Editing a minibinder against a bacterial reductase family protein

The target, a phosphoadenosine phosphosulfate reductase family protein: MRWCSPALKIDVLAAAIRNQPRFLDGRTLVITGERAEESPSRARYATLEPHRTSTLARAVDHWRPVHDWTERLTWDAISQARIRPHPAYVLGWGRLSCRACIFGSPDQWATLRLVFPAAFRRVAAREVASGKTIHRSFTVTQLADRGTAFPAATLHPDELAQADDPVWRLSILADRWTLPAGAFGDHAGTP

The starting binder, 65 residues long: MDEFEIEVVDRILSAFVFKASYNGESRQVVVPEGDVYLLLNKKLLKELLKEVFKASKESAKKRNQ

Predicted complex (target, then binder):
Amino acid sequence: MRWCSPALKIDVLAAAIRNQPRFLDGRTLVITGERAEESPSRARYATLEPHRTSTLARAVDHWRPVHDWTERLTWDAISQARIRPHPAYVLGWGRLSCRACIFGSPDQWATLRLVFPAAFRRVAAREVASGKTIHRSFTVTQLADRGTAFPAATLHPDELAQADDPVWRLSILADRWTLPAGAFGDHAGTP
Amino acid sequence: MDEFEIEVVDRILSAFVFKASYNGESRQVVVPEGDVYLLLNKKLLKELLKEVFKASKESAKKRNQ
Repeated sequence: MRWCSPALKIDVLAAAIRNQPRFLDGRTLVITGERAEESPSRARYATLEPHRTSTLARAVDHWRPVHDWTERLTWDAISQARIRPHPAYVLGWGRLSCRACIFGSPDQWATLRLVFPAAFRRVAAREVASGKTIHRSFTVTQLADRGTAFPAATLHPDELAQADDPVWRLSILADRWTLPAGAFGDHAGTP
Repeated sequence: MDEFEIEVVDRILSAFVFKASYNGESRQVVVPEGDVYLLLNKKLLKELLKEVFKASKESAKKRNQ
């Protein structure tokens, strides 16, 4: 899986930094996009601090350059710089989470079944093998049947292909820029 | 014109590793793929990294005492 929740990304990234020899030479800077607006706990983060992987032997700093930005300012800046939005937002996901999030909406499960059927089948097979549903009341097949796939998920073949590719192939800059379908993507709705 | 360079050198699962160099100093820079937009433009990134390089030198001096 290439799109992970922020928490999973933090732990997996920290493990990589702790274990790879390249991070013992010189100083490393981790740049992340947490914003104060996102939650009370994120509002308490420092803009620049030692990263949680920093030790006497491994110098790692953590920098949050957009900590005081709104979501609107963030998308405005991305648009002005013509930076390609993350594929998850382009396909219609409103947050960067794993494709098969156990708390996924019926629409997210319907989308996964439509455009990532092998991933969907793996989750469904795990339900059969364990005898337990991931959702307390429904199988993922039942959830997907109740949902409507994101329309954008079928309109962006390059972003779909990137989701399964361990090599990043998309350009950082976009020739033409549009607000992705997932931007502002819970029930708030408008920019 | 100041010398500023940044290049992708690797990928760690869902993060990119860049090498960023400014006036003879370099750092490994790790950016999660969802945060790549933080590379807005070279001028803004260069100014921001100058402040981080400065702050990092001050932190290293404290640790050596």

The binder's third strand pairs with the target strand at L29 and I31. Its first two strands reach target R22, F23 and W168, while its helices lie against target W63, P65 and I78. Below, target residues are marked as such, and all others are the binder's.

Every structure and binding effect here is computed, with none measured. Each step edits the best design so far, called the template, and is compared with it.

1. Problem: Loop residue S14 only grazes target R2 and K9. What does S14G do?

Solution: It is predicted to improve binding and becomes the template. G14 merely brushes target K9, so contacts do not explain the gain. Glycine may let the loop turn more easily.

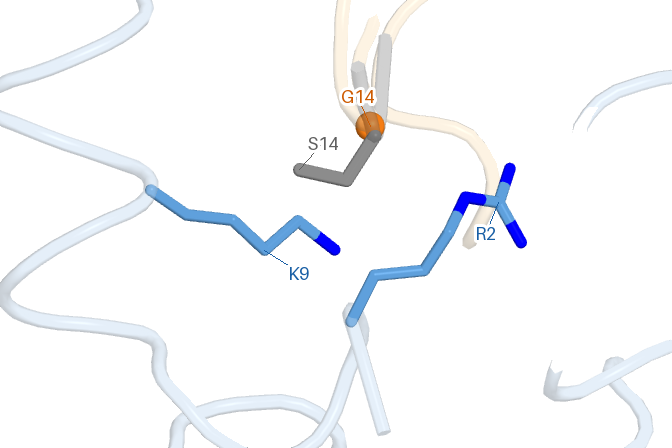
S14G near target R2 and K9, with the old side chain gray, the new one orange and target residues blue. In every panel, a dashed line is a polar contact in that particular model; the text follows the consensus of the predictions, so the two can differ.

2. Problem: L13 touches target R2 and V12, strand residue Q28 hydrogen-bonds to target R22 and T28, and helix residue L38 covers target I31, T32, P65 and V66. How does L13Q/Q28L/L38M fare?

Solution: Predicted binding hardly changes, and the template stays. L28 loses the side-chain hydrogen bonds but still meets target R22 and F23, while M38 adds target G33. Losses and gains may cancel.

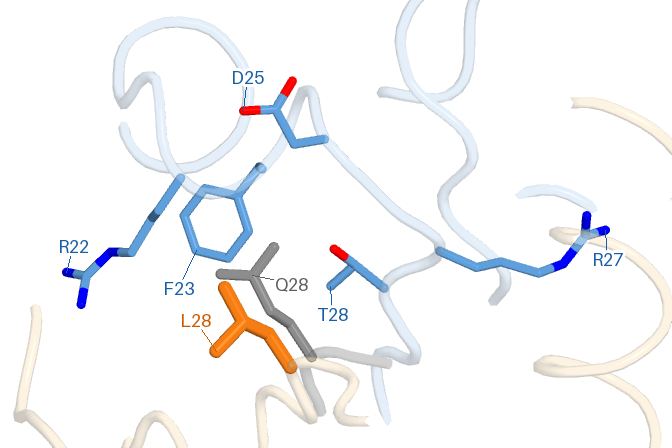
Q28L with target R22, F23 and T28.

3. Problem: D10 forms a salt bridge with target R22, G34 skims target H86, and A55 touches target L48. What follows from D10S/G34L/A55L?

Solution: The model gives a loss, so the edits are dropped. L34 rests on target H86 and L55 keeps its contact, but S10 offers target R22 only a hydrogen bond. The missing charge pair is one possible cause.

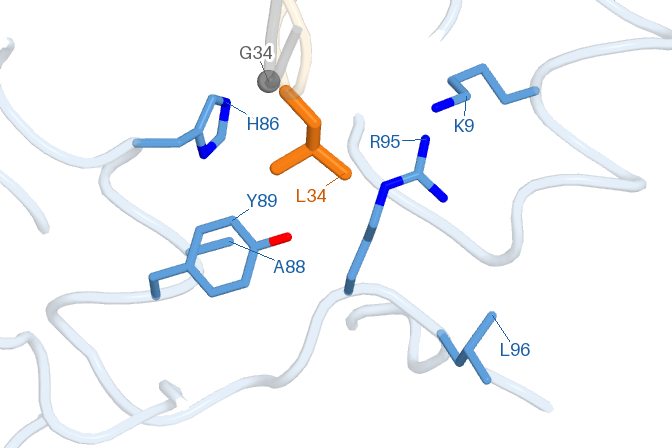
G34L with target H86, R95 and L96.

4. Problem: V30 pairs with the target strand and nestles against target L13, F23 and V30. V31 grazes target I31, and S56 hydrogen-bonds to target R27. What about V30G/V31W/S56T?

Solution: This design is far less likely to bind, by the model, and is discarded. No reliable pose emerges. Glycine plausibly strips away a hydrophobic anchor and loosens the strand, though the other edits may contribute.

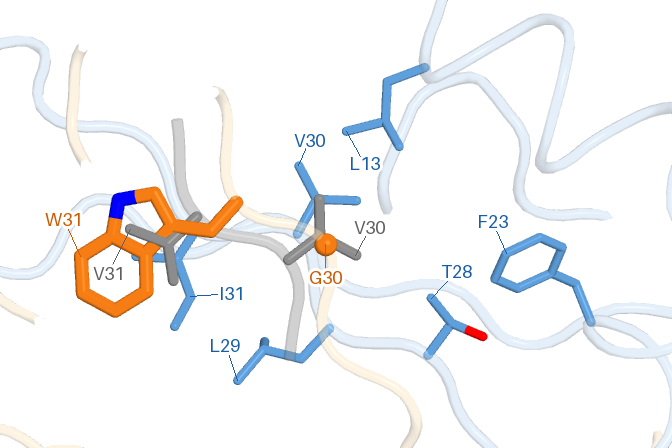
V30G and V31W with target L13, F23, V30 and I31.

5. Problem: D10 pairs with target R22, and S56 bonds to target R27. What does D10Q/S56R do?

Solution: It is predicted to impair binding and is set aside. Q10 hydrogen-bonds to target R22 without the salt bridge. R56 gains a bridge to target D61 but sits near positive target R27. Either the lost attraction or the new repulsion could be responsible.

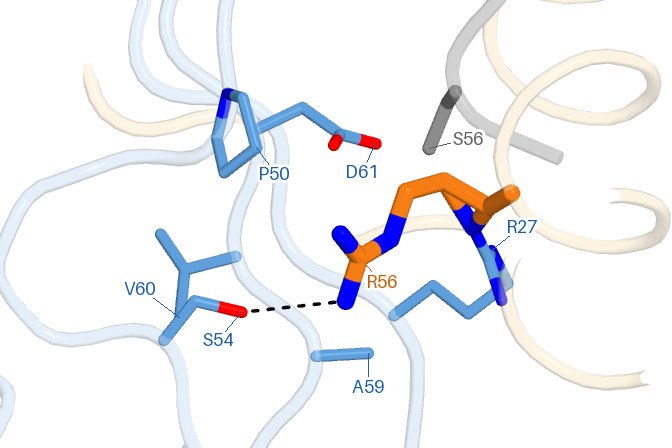
S56R with target R27 and D61.

6. Problem: Loop residue L13 lies against target R2 and V12. How does L13P fare?

Solution: The prediction is level, so the template stands. P13 keeps target V12, and I12 picks up target A16. The smaller ring seems an adequate substitute.

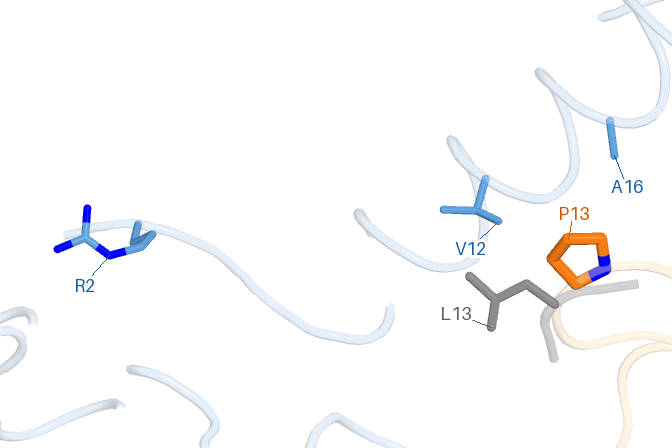
L13P with target R2, V12 and A16.

7. Problem: V31 and R63 make only glancing contacts, while L44 in the second helix touches target W69. What comes of V31M/L44Y/R63T?

Solution: A predicted loss leaves the template in place. M31 settles against target I31, but Y44 and T63 hold no lasting contact. Tyrosine may fit poorly where leucine sat, although no edit is isolated.

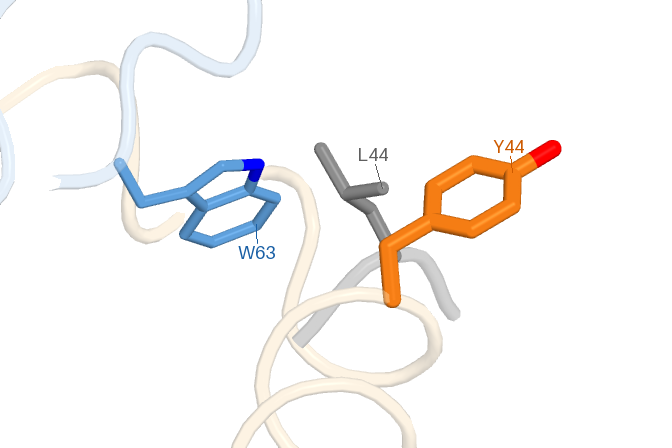
L44Y near target W63, with the old binder laid onto the new pose.

8. Problem: Loop residue E33 leans on target W168. What does E33P do?

Solution: Binding is predicted to weaken, and the edit is not kept. P33 has no stable target contact, perhaps because this template holds the short ring too far from the tryptophan.

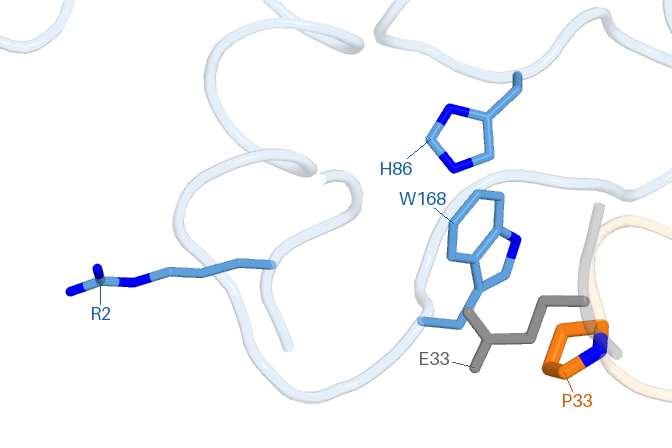
E33P with target H86 and W168.

9. Problem: In the second helix, L44 touches target W69, L48 covers target W63 and P65, and L49 brushes target L29 and W63. How does L44R/L48R/L49I fare?

Solution: The design is more likely to bind, by the model, and becomes the template. Both arginines lie against target W63, and R44 hydrogen-bonds to the backbone of target P65. I49 just grazes target L29. Arginine's long chain can cover an aromatic ring, but the credit cannot be divided here.

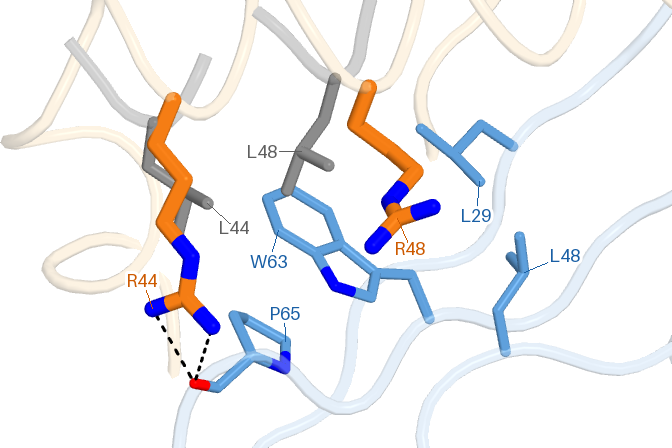
L48R and L44R with target L48, W63 and P65, the old binder laid onto the new pose.

10. Problem: R44 and R48 both contact target W63. What happens with R44L/R48L?

Solution: The model sees little difference, and the arginines stay. L44 meets target P65 and W69, and L48 meets target W63. Positive charge therefore seems optional. The retained I49 may matter to the earlier gain, though its sparse contacts do not show how.

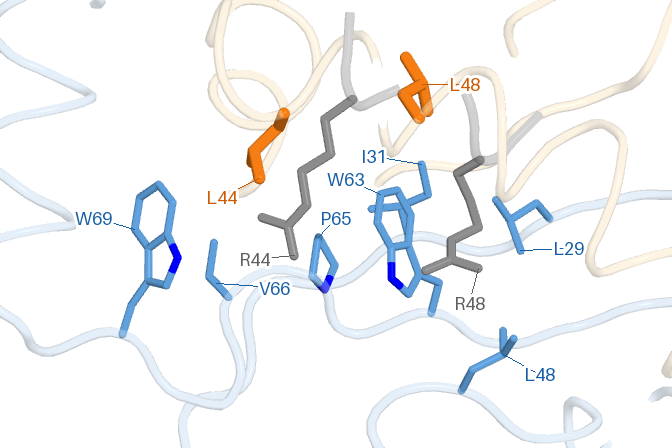
R44L and R48L with target W63, P65 and W69.

11. Problem: V30 sits among hydrophobic target residues, G34 skims target H86 and L96, and R48 touches target L48 and W63. What does V30D/G34T/R48Y do?

Solution: The predicted loss is large, and the edits are dropped. The model cannot place the binder with confidence. Burying aspartate is probably costly, and as in step 4, suspicion falls on removing V30.

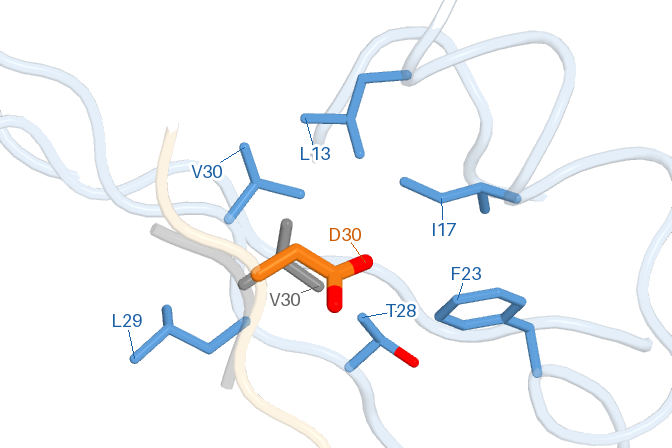
V30D with target L13, F23 and V30.

12. Problem: On the present template, E33 hydrogen-bonds to target H86 and touches target W168. How does E33P fare here?

Solution: Predicted binding holds steady, and the template is unchanged. P33 gives up the hydrogen bond but keeps target W168, which may explain the difference from step 8.

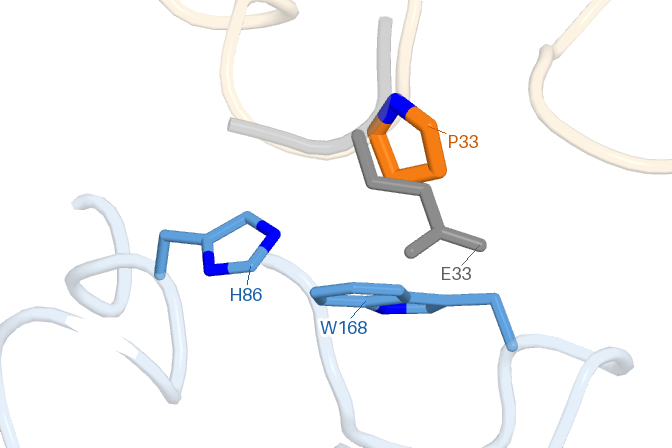
E33P with target H86 and W168.

13. Problem: L13 now touches only target V12. What does L13P do?

Solution: Neither gain nor loss is predicted, so L13 stays. As in step 6, P13 retains target V12 and I12 reaches target A16, apparently an even trade.

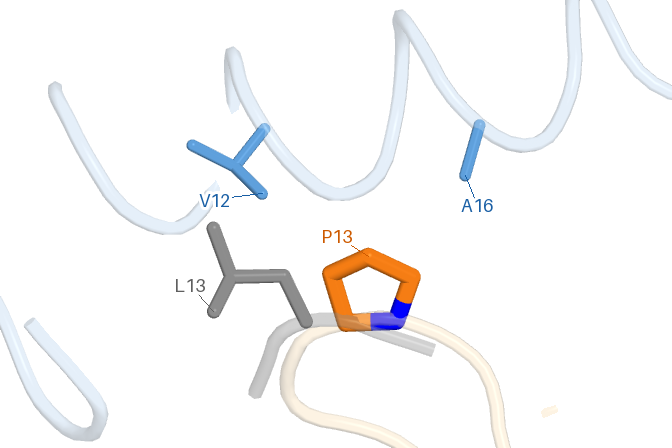
L13P with target V12 and A16.

14. Problem: With L13 against target V12, what about L13V?

Solution: The design is about as likely to bind, by the model, and is not adopted. V13 makes the same contact, suggesting that leucine's extra length adds little.

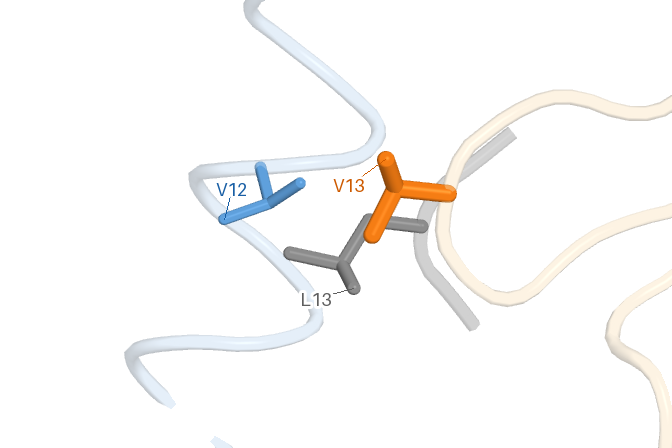
L13V with target V12.

15. Problem: L13 touches target V12, while E33 contacts target H86 and W168. What does L13P/E33P do?

Solution: A large predicted gain makes this the template. P13 spreads across target V12, A16 and V167, and P33 rests on target W168. R11 trades its hydrogen bond to the target P166 backbone for bonds to the backbone of target W168 and L170. Each proline alone was neutral on the same template, so they appear to cooperate, perhaps by stiffening both loops into a matching shape.

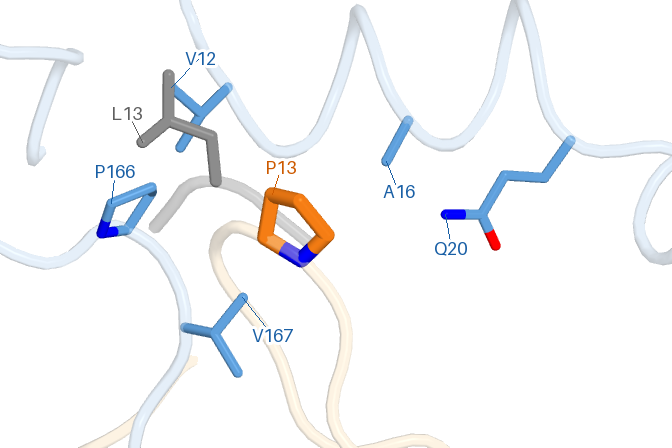
L13P with target V12, A16 and V167.

16. Problem: G14 shares a backbone hydrogen bond with target P166, P33 touches target W168, and helix residue Y37 covers target T74, A77 and I78. How does G14L/P33E/Y37I fare?

Solution: It is predicted to impair binding greatly and is discarded. L14 meets target K9 and V12, I37 meets target I78 and I83, and E33 finds no steady partner. R11 loses its hold on target W168 and L170. Altering both loops may undo their joint fit, though Y37I could share the blame.

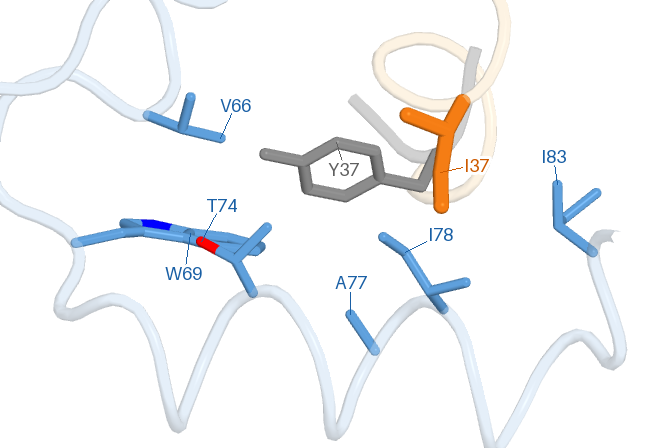
Y37I with target T74, A77, I78 and I83.

17. Problem: R11 bonds to the backbone of target W168 and L170, D35 contacts target T32 and G33, and R48 touches target L48 and W63. What follows from R11F/D35H/R48F?

Solution: Predicted binding falls sharply, so the template stays. H35 preserves its contacts and F48 keeps target W63, but F11 makes no lasting contact, and P13 and G14 lose target V167 and P166. Phenylalanine cannot supply arginine's hydrogen bonds, making R11F the likeliest cause.

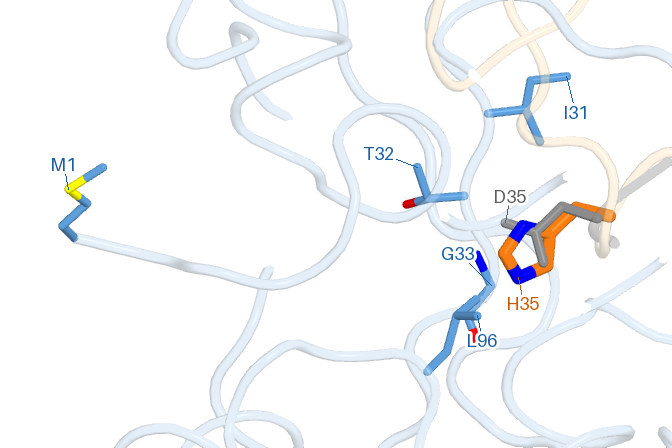
D35H with target T32 and G33.

The best design comes from step 15 and carries L13P/S14G/E33P/L44R/L48R/L49I. It is far more likely to bind than the start, by the model, and its predicted interface is confident.

Its sequence: MDEFEIEVVDRIPGAFVFKASYNGESRQVVVPPGDVYLLLNKKRLKERIKEVFKASKESAKKRNQ

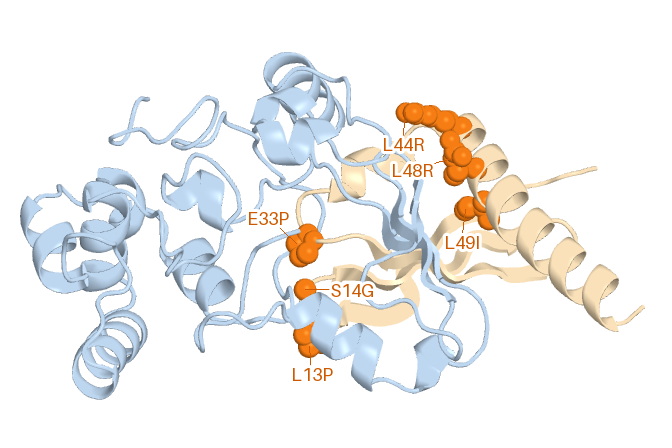
The final complex, with the target pale blue, the binder pale orange and side chains that differ from the start as orange spheres.

The predictions favor a paired strand with a compact hydrophobic residue at 30, facing target L13, F23 and V30. Around the target loop from P166 to L170, they favor arginine at 11, glycine at 14, and prolines at 13 and 33 together. An acid at 10 suits target R22, and serine at 56 suits target R27.

On the helices, Y37 and L38 cover largely hydrophobic target surface, while 44 and 48 accept arginines or leucines near target W63 and P65.

The predictions argue against glycine or aspartate at 30, an aromatic at 11, and a neutral residue at 10, although each was tried only alongside other edits.